The surface in question is a mostly greasy patch on NAD dependent epimerase/dehydratase family protein from Kingella (the sequence may be just one domain of it). The binder, a 69-residue minibinder, lays a strand along an exposed strand of the target, while its last helix and C-terminal tail rest against a target helix and the loops beside it. The structures are computed models, and the binding outcomes are predictions scored from them, not measurements.

Target sequence: MLKELDEIRPDVVFHELTDLPDGLAADQMEAALVRNARIRDEGTRNLVRAAKAAGVKKIIAQSIAFVYAPDAPQPVTEDAPLLDFAEPAYGETARAVHSLEQQITTDPAFIGVVLRYGCLYGAGTGFDAPVDFAPPVHAEAAAHAAVLALQCEQSGIYNAADDDARLSSEKAKRELGFDAGFRL

Starting binder: MSEDDIRVIEFDDGTAIVLKLKDGSRIVLFSELLRVKREQSPRFAKALAEGELSDEEALYLLFINFYRQ

Here is the predicted structure of the unmutated complex.
């Protein structure tokens, strides 16, 4: 990675993650959560190191809006606490999300933008319609948020989801022009 | 944007798509988890072959390819 990025010398890097498959058996989900946590923590560290060496000016990273503390006042805003890292089911996921977000947004060498996506839906995503168990976002609106983040001139974390009583995307609407109804 | 403005590069620890924009700037879309395939979107491949994509259209199609696996 380091040599390849140093040759390319990109201006912007997008750090993209797949959504976890929904409805997986507990043993399959556990392994996927462990792998994703390693990528968020260690994978981000490797990417940031290589990007800095290559002179990258901006990093835009995919994150998730599913690991807020369950007792946070709703609608949850970006400054709300995450789930306790000791929680057995998703505490390690929350720790790894926190690690990714700190690495992206607190490094003075680049502008770091974090997009906390709702649960993706739309053709080809595994959900044809918005889900009820988490704040949803259409895949085309999520792509809209990623493109809008190119204009960011300061580091920050943004929720990006459909209008939902559980989660506020007002920061992305106000600061980025995010439109949860955006379609191609 | 055309096929010559887009490259797929395999790193040891993931896959990147490199886009060269009209203003000369370069964007990398990187994923360790997403399987990035050049043939994954026939619509994207056709639009590139015709050479009629704006930089913004190319970005939207690439993000949709990441999200519609």
């Amino acid at each position: 990675m380091l040599k390849e990025l140093d040759e390319i010398r990109p201006d912007v890097v997008f750090h993209e993650l797949t959504d976890l498959p929904d409805g997986l058996a507990a043993d399959q989900m556990e392994a996927a959560l462990v792998r994703n946590a390693r990528i968020r923590d260690e994978g981000t560290r490797n990417l940031v190191r290589a990007a800095k060496a290559a002179g990258v000016k901006k990093i835009i990273a995919q994150s998730i809006a599913f690991v807020y503390a369950p007792d946070a006042p709703q609608p949850v805003t970006e400054d709300a606490p995450l789930l306790d890292f000791a929680e057995p089911a998703y505490g390690e996921t929350a720790r790894a999300v926190h690690s990714l977000e700190q690495q992206i947004t607190t490094d003075p060498a680049f502008i770091g933008v974090v997009l906390r996506y709702g649960c993706l839906y739309g053709a080809g995503t595994g959900f044809d319609a918005p889900v009820d168990f988490a704040p949803p976002v259409h895949a085309e609106a999520a792509a809209h948020a990623a493109v809008l983040a190119l204009q960011c001139e300061q580091s920050g974390i943004y929720n990006a989801a459909d209008d939902d009583a559980r989660l506020s995307s007002e920061k992305a609407k106000r600061e980025l022009g995010f439109d949860a109804g955006f379609r191609l | 944007m055309s096929e010559d403005d887009i490259r797929v590069i395999e790193f040891d620890d993931g896959t990147a798509i490199v886009l060269k924009l009209k203003d000369g700037s370069r964007i990398v879309l990187f994923s360790e988890l997403l399987r990035v395939k050049r043939e994954q979107s026939p619509r994207f491949a056709k639009a590139l072959a015709e050479g009629e994509l704006s930089d913004e259209e190319a970005l939207y199609l690439l993000f949709i390819n990441f999200y519609r696996q």

On the target, the strand edge is V12 to H15, flanked by M1, L5 and I8 on one side and L17 on the other. The helix runs through A139, A143 and V147, with E140 and H144 as its polar spots. In the starting design, the binder's R26 to F30 pair with the strand edge, and its Y60, F63, I64 and Y67 cover the helix. This design is the first incumbent.

### Round 1: R26W->L29Y set (R26->W/L29->Y/L33->V/E56->D)

Four mutations came together. On the binder's central strand, R26 hydrogen-bonded through its side chain to the backbone of the target's I8, and L29 sat on F14. L33, at the start of a helix, touched L17, R35 and I39, and E56, on the last helix, only grazed V147. The binder with R26->W/L29->Y/L33->V/E56->D was predicted to underperform the incumbent by a wide margin, so the starting design stayed. W26 kept the strand pairing with D11 and V12 but swapped the I8 hydrogen bond for contact with P10. Y29 reached E16 as well as F14, V33 lost its steady contacts, and D56 changed little. Tryptophan can't replace arginine's charge, which may have contributed, but the four can't be separated.

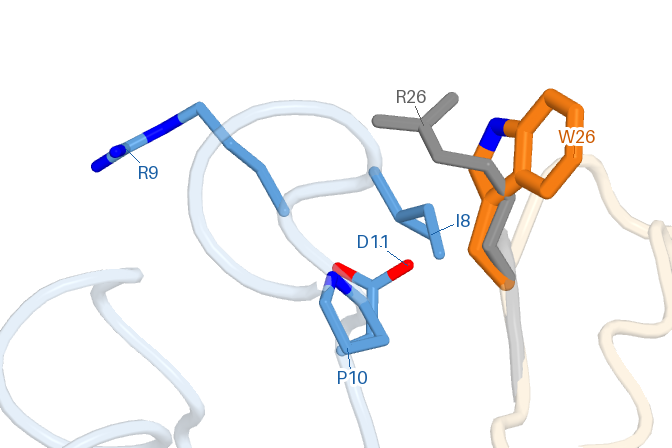
Close-up of R26->W, with the old side chain in gray, the new one in orange and the target's I8, R9, P10 and D11 in blue. Each close-up shows one of several predicted models, with close polar atoms joined by dashes; the text follows the consensus of the predictions, so the two can differ.

### Round 2: R68->E

This was a single mutation in the C-terminal tail, where R68 hydrogen-bonded to the backbone of the target's A123 and lay against G124. The R68->E variant was expected to show binding on par with the incumbent, which was kept. E68 lost the A123 bond but still touched G124, and the binder's R43 picked up a salt bridge with the target's E140. One polar contact gained for one lost may explain the level result.

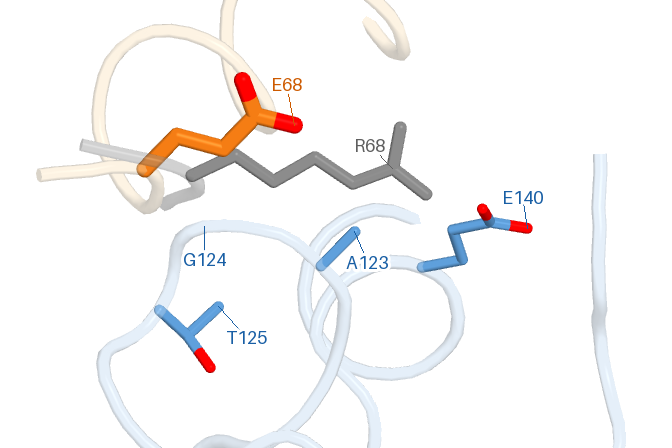
Close-up of R68->E beside the target's A123, G124, T125 and E140.

### Round 3: F11->Y/S31->R/E56->D/R68->Y

F11, in a loop, touched M1 and E4. S31, at the end of the central strand, hydrogen-bonded to the backbone of E16. E56 grazed V147, and R68 had its A123 and G124 contacts. Predicted binding of this binder to the target, given F11->Y/S31->R/E56->D/R68->Y, dropped sharply, and the incumbent held. The model gave no trustworthy placement for any of the four new residues, so there are no contacts to reason from and no way to assign blame.

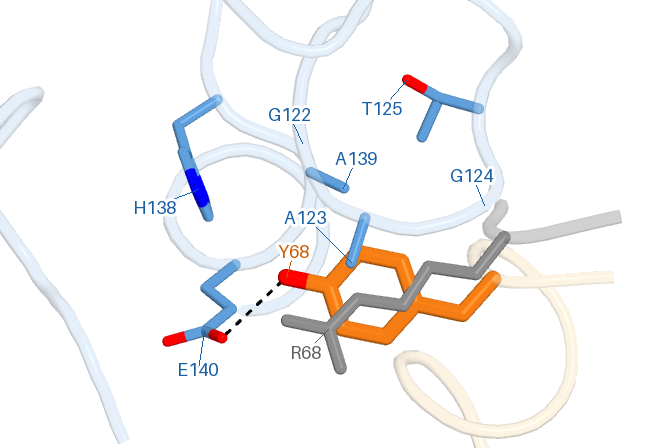
Close-up of R68->Y with the target's G122, A123, G124, T125, H138, A139 and E140.

### Round 4: D13->E/V18->I/L29->I/S31->A

D13, in a loop, came near M1. V18, on the second strand, sat on I8, L29 sat on F14, and S31 held its hydrogen bond to the backbone of E16. For the D13->E/V18->I/L29->I/S31->A variant, predicted affinity for the target relative to the incumbent rose, and all four mutations were carried forward. I18 stayed on I8, and I29 covered both F14 and E16. A31 gave up the hydrogen bond and merely skimmed E16 and L17, while F30 gained L5 and V13. More nonpolar contact may have outweighed the lost bond, though the gain belongs to the set and not to any one member.

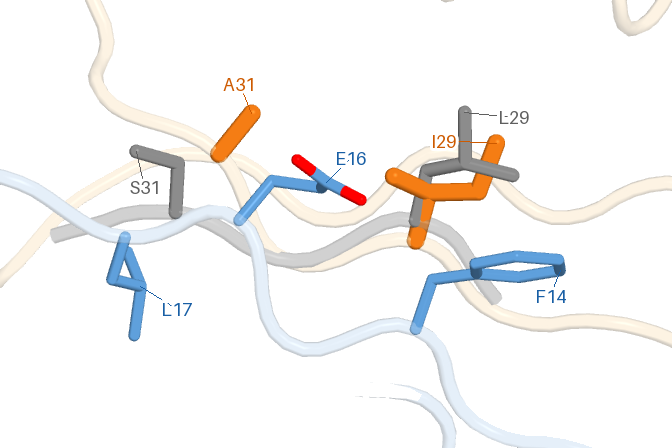
Close-up of L29->I and S31->A with the target's F14, E16 and L17.

### Round 5: I18->L/V28->L/E56->R/F63->Y

In the new incumbent, I18 sat on I8, and V28, mid-strand, covered L5, I8 and P10. E56 touched V147, and F63, on the last helix, touched F14, E16, A143, A146 and V147. The binder with I18->L/V28->L/E56->R/F63->Y was predicted to underperform the incumbent, which stayed. L18 kept I8, L28 lost it, and R56 lost its contact. Y63 gained a hydrogen bond to E16 but let go of V147. The contacts don't show which change cost most.

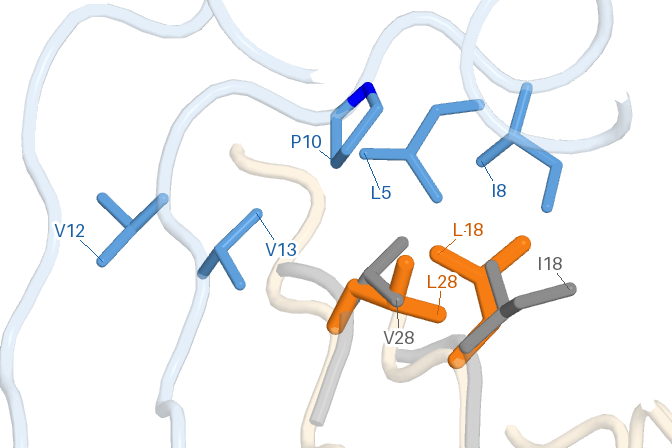
Close-up of V28->L and I18->L with the target's L5, I8, P10, V12 and V13.

### Round 6: R68->D

Position 68 came up again, alone. R68 was still hydrogen-bonded to the backbone of A123 and resting on G124. The R68->D variant was expected to show weaker predicted binding than the incumbent, so arginine was retained. D68 made only glancing contact with A123, G124 and T125. Aspartate is shorter than glutamate, which had kept its hold on G124 in round 2, so reach is a plausible reason.

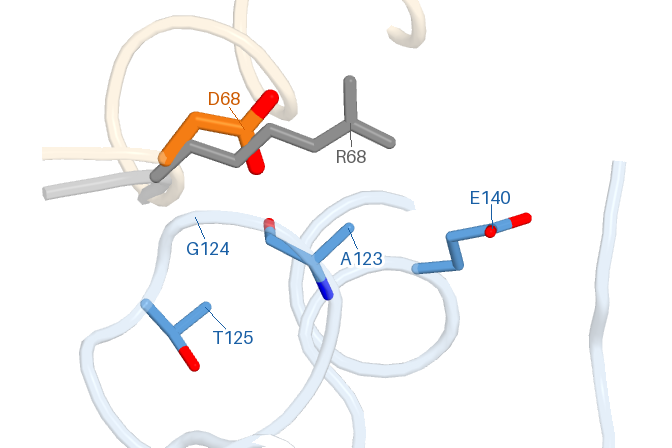
Close-up of R68->D with the target's A123, G124, T125 and E140.

### Round 7: Y67->I

Y67, in the tail just after the last helix, hydrogen-bonded to E16 and Y117 and packed against both, along with L120, A142 and A143. Predicted binding of this binder to the target, given Y67->I, stayed level, and the incumbent was kept. I67 lost both hydrogen bonds but held on to L120, A142 and A143. Those three are nonpolar, so a greasy isoleucine probably suits them well enough to offset much of the loss.

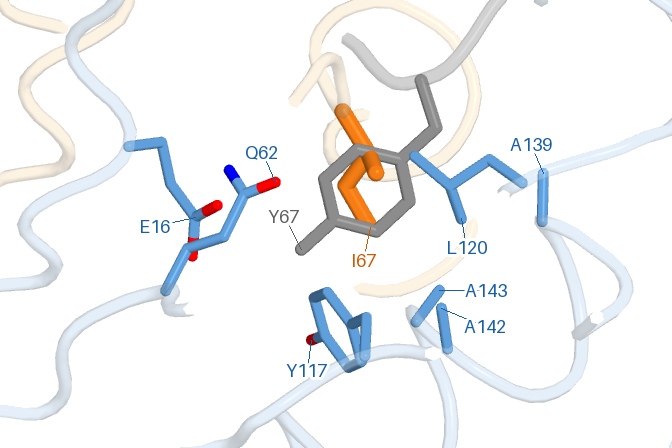
Close-up of Y67->I with the target's E16, Q62, Y117, L120, A139, A142 and A143.

### Round 8: Y60->E

Y60, on the last helix, lay against A143, H144, F182 and L184. For the Y60->E variant, predicted affinity for the target relative to the incumbent rose, and the mutation was carried forward. E60 kept all four neighbors, added V147 and formed a hydrogen bond to H144. An acid beside a histidine is a favorable polar match, which is the likely reason. Elsewhere, the binder's E13 now hydrogen-bonded to the backbone of M1, while Y67 lost its bond to E16.

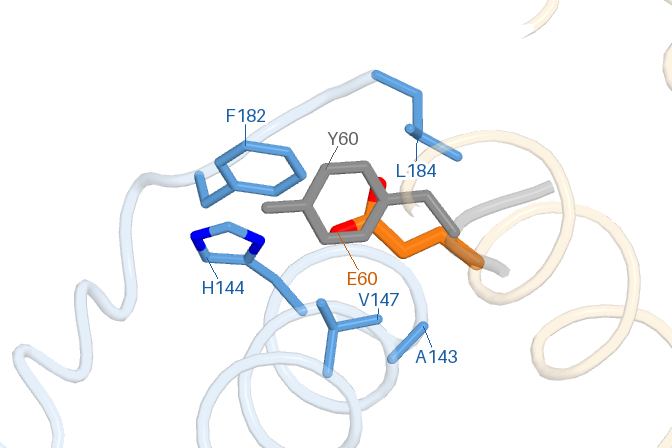
Close-up of Y60->E with the target's A143, H144, V147, F182 and L184.

### Round 9: E13->A/E60->Y/I64->S/Y67->L

E13 had its bond to the M1 backbone and E60 its bond to H144. I64, on the last helix, packed against A139 and E140. Y67 hydrogen-bonded to Y117 and to the backbone of A142. The binder with E13->A/E60->Y/I64->S/Y67->L was predicted to underperform the incumbent, which remained. A13 and S64 had only passing contacts, Y60 lost the H144 bond, and L67 kept just Y117, A142 and A143. Several polar contacts vanished at once, which may explain the drop, though not which loss mattered most.

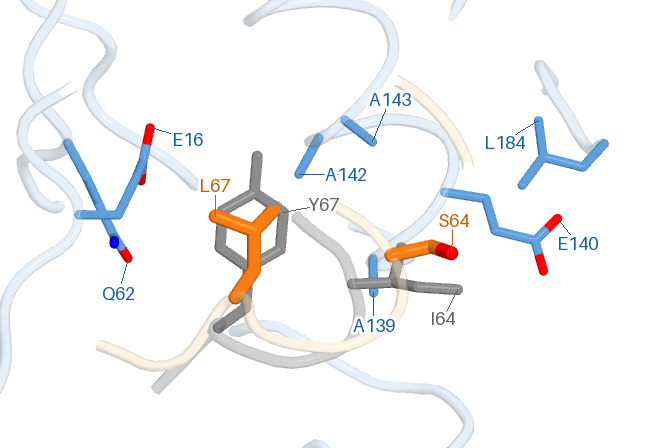
Close-up of Y67->L and I64->S with the target's E16, Q62, A139, E140, A142, A143 and L184.

### Round 10: R7->E/F63->A/I64->T/R68->L

R7, on the first strand, had no steady target contact. F63 covered F14, E16, A143 and A146, and I64 covered A139 and E140. R68 now lay on L20 and hydrogen-bonded to the backbone of G124. The R7->E/F63->A/I64->T/R68->L variant was expected to show far weaker predicted binding than the incumbent, which stayed. E7 still touched nothing steadily, A63 reached only A143, T64 only E140, and L68 was left with a hydrogen bond from its own backbone to Q62. Alanine is much smaller than phenylalanine, so lost coverage at 63 is a reasonable suspect, but not an isolated one.

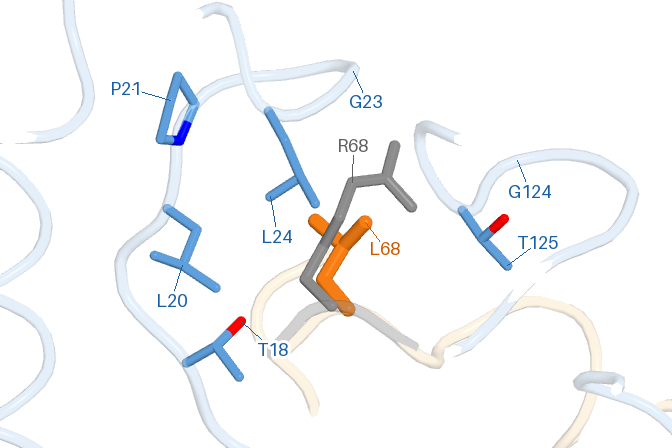
Close-up of R68->L with the target's T18, L20, P21, G23, L24, G124 and T125.

### Round 11: A31->E/E32->Q/E60->R/F63->P

A31 skimmed E16 and L17. E32, in the loop after the strand, hydrogen-bonded to T18 and touched D19, a like charge close by. E60 and F63 held their helix contacts. Predicted binding of this binder to the target, given A31->E/E32->Q/E60->R/F63->P, dropped sharply, and the incumbent stayed. E31 still only skimmed its neighbors, and Q32 kept the T18 bond and added one to the backbone of L20. R60, however, lost H144, A143 and V147, and P63 hardly met A143. The damage may therefore lie on the helix side, where both residues lost contacts.

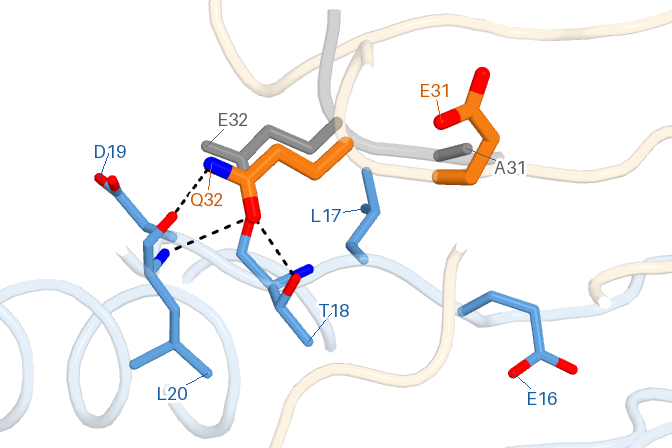
Close-up of E32->Q and A31->E with the target's E16, L17, T18, D19 and L20.

### Round 12: F30->V/L61->R/F63->L/Y67->I

F30, on the central strand, reached M1, L2, L5, V13, L17 and L47, and its backbone paired with F14, E16 and L17. L61, on the last helix, touched L184, and F63 and Y67 were as before. For the F30->V/L61->R/F63->L/Y67->I variant, predicted affinity for the target relative to the incumbent stayed level, so nothing was carried forward. V30 kept the pairing but only L17 and L47 as side-chain neighbors. R61 stayed on L184, L63 kept F14 and E16, and I67 lost its hydrogen bonds. That much lost contact would suggest a decline, and the contacts don't explain why none was predicted.

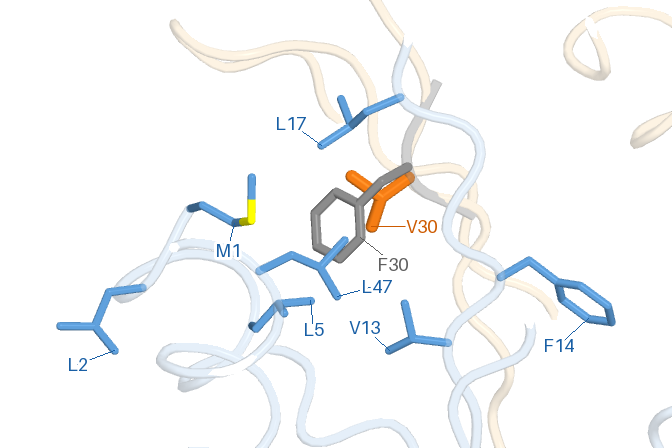
Close-up of F30->V with the target's M1, L2, L5, V13, F14, L17 and L47.

### Round 13: A16->Y/A31->F/R43->L/I64->M

A16, on the second strand, came near L2, and A31 skimmed E16 and L17. R43, on the middle helix, formed a salt bridge with E140, and I64 sat on A139 and E140. The binder with A16->Y/A31->F/R43->L/I64->M was predicted to underperform the incumbent by a wide margin, and the incumbent stayed. Y16 gained a hydrogen bond to the backbone of M1 and F31 packed on E16, but L43 touched nothing steadily and M64 kept only E140. Leucine has no charge to offer E140, so the lost salt bridge may be part of the cause.

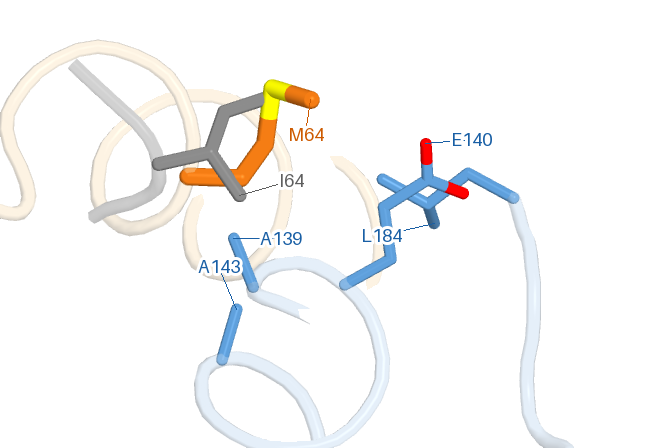
Close-up of I64->M with the target's A139, E140, A143 and L184.

### Round 14: E32->L

Here E32 was changed alone, with its T18 hydrogen bond and its closeness to the like-charged D19. The E32->L variant was expected to show weaker predicted binding than the incumbent, which was kept. L32 still packed on T18 and D19, but the hydrogen bond was gone. Leucine's side chain can't form one, and that loss probably outweighed any relief from removing the like charge.

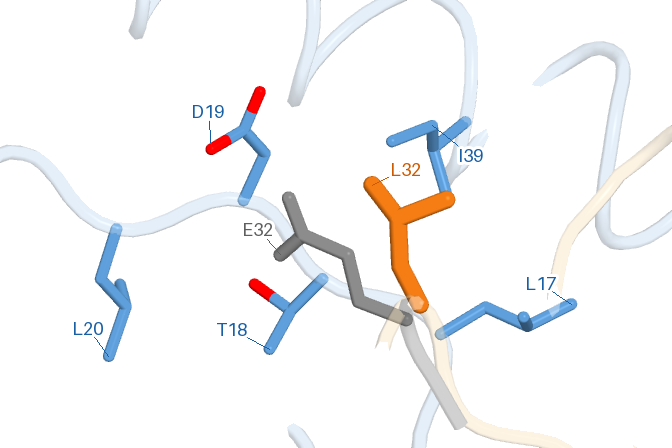
Close-up of E32->L with the target's L17, T18, D19, L20 and I39.

### Round 15: S25->Y/V28->I/I29->K/Y67->W

S25, at the start of the central strand, brushed D11. V28 covered L5 and P10, I29 covered F14 and E16, and Y67 had its bonds to Y117 and the A142 backbone. Predicted binding of this binder to the target, given S25->Y/V28->I/I29->K/Y67->W, dropped sharply, and the incumbent held. None of the four new residues could be placed reliably, so the model shows no contacts that would explain the fall.

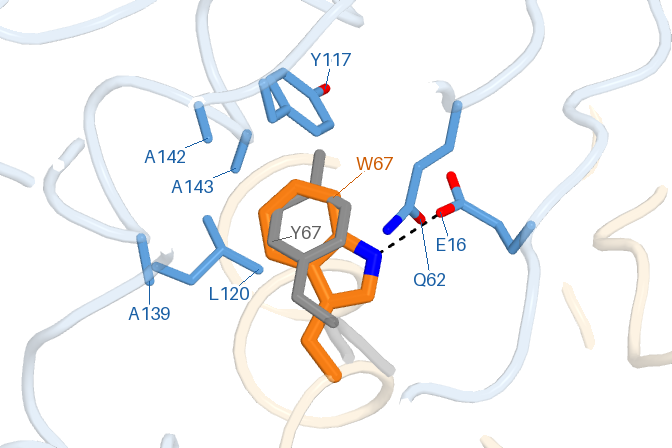
Close-up of Y67->W with the target's E16, Q62, Y117, L120, A139, A142 and A143.

### Round 16: F30->M

F30 was changed by itself, from the same broad set of neighbors listed in round 12. For the F30->M variant, predicted affinity for the target relative to the incumbent stayed level, and phenylalanine was kept. M30 touched the same six side-chain neighbors and preserved the strand pairing. Methionine is also large and nonpolar, which probably explains the tie.

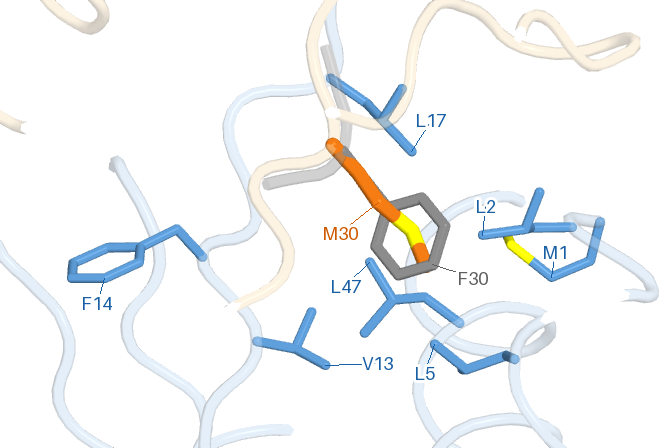
Close-up of F30->M with the target's M1, L2, L5, V13, F14, L17 and L47.

### Where it ended up

The best design was the round 8 binder, which carries D13->E/V18->I/L29->I/S31->A/Y60->E and was predicted to bind far better than the start.

Final binder: MSEDDIRVIEFDEGTAIILKLKDGSRIVIFAELLRVKREQSPRFAKALAEGELSDEEALELLFINFYRQ

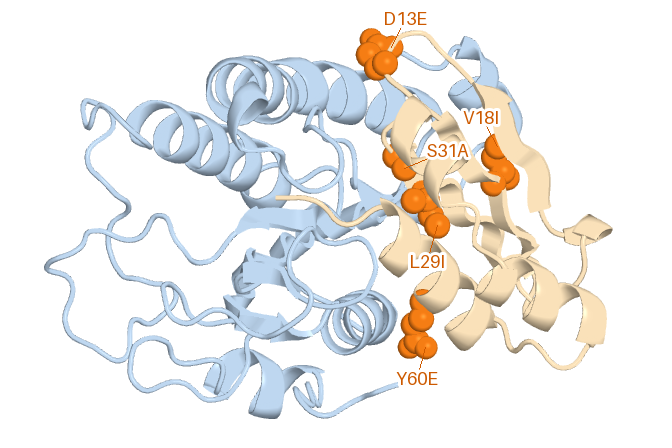
The whole final complex, with the target in pale blue, the binder in pale orange and the side chains that differ from the start as orange spheres.

### What this target wants from a binder

The predictions favor a strand at 26 to 30 that pairs with the target's D11 to L17 edge and shows it nonpolar side chains. Isoleucine at 29 came in with a winning set, while tyrosine and lysine there sat in sets that fell badly. Position 30 seems to want something nonpolar. Methionine tied with phenylalanine, and valine did so within a set. At 31, small alanine arrived with a gain, and arginine, glutamate and phenylalanine all appeared in steep predicted losses.

On the helix side, the clearest single lesson is an acid at 60 to meet H144. Position 63 seems to want a large nonpolar residue. Leucine was tolerated within a set, while alanine and proline came with large drops. Isoleucine at 64 was never beaten, though its replacements were only tried in company. At 67, tyrosine and isoleucine tied when compared directly.

At the edges, the predictions favor a side chain at 32 that can hydrogen-bond to T18, since leucine alone cost predicted affinity. They also favor keeping R43 for E140, with the caveat that its loss was only seen alongside other mutations. At 68, arginine looks like a sound choice, glutamate matched it in the starting design, and the shorter aspartate is best avoided.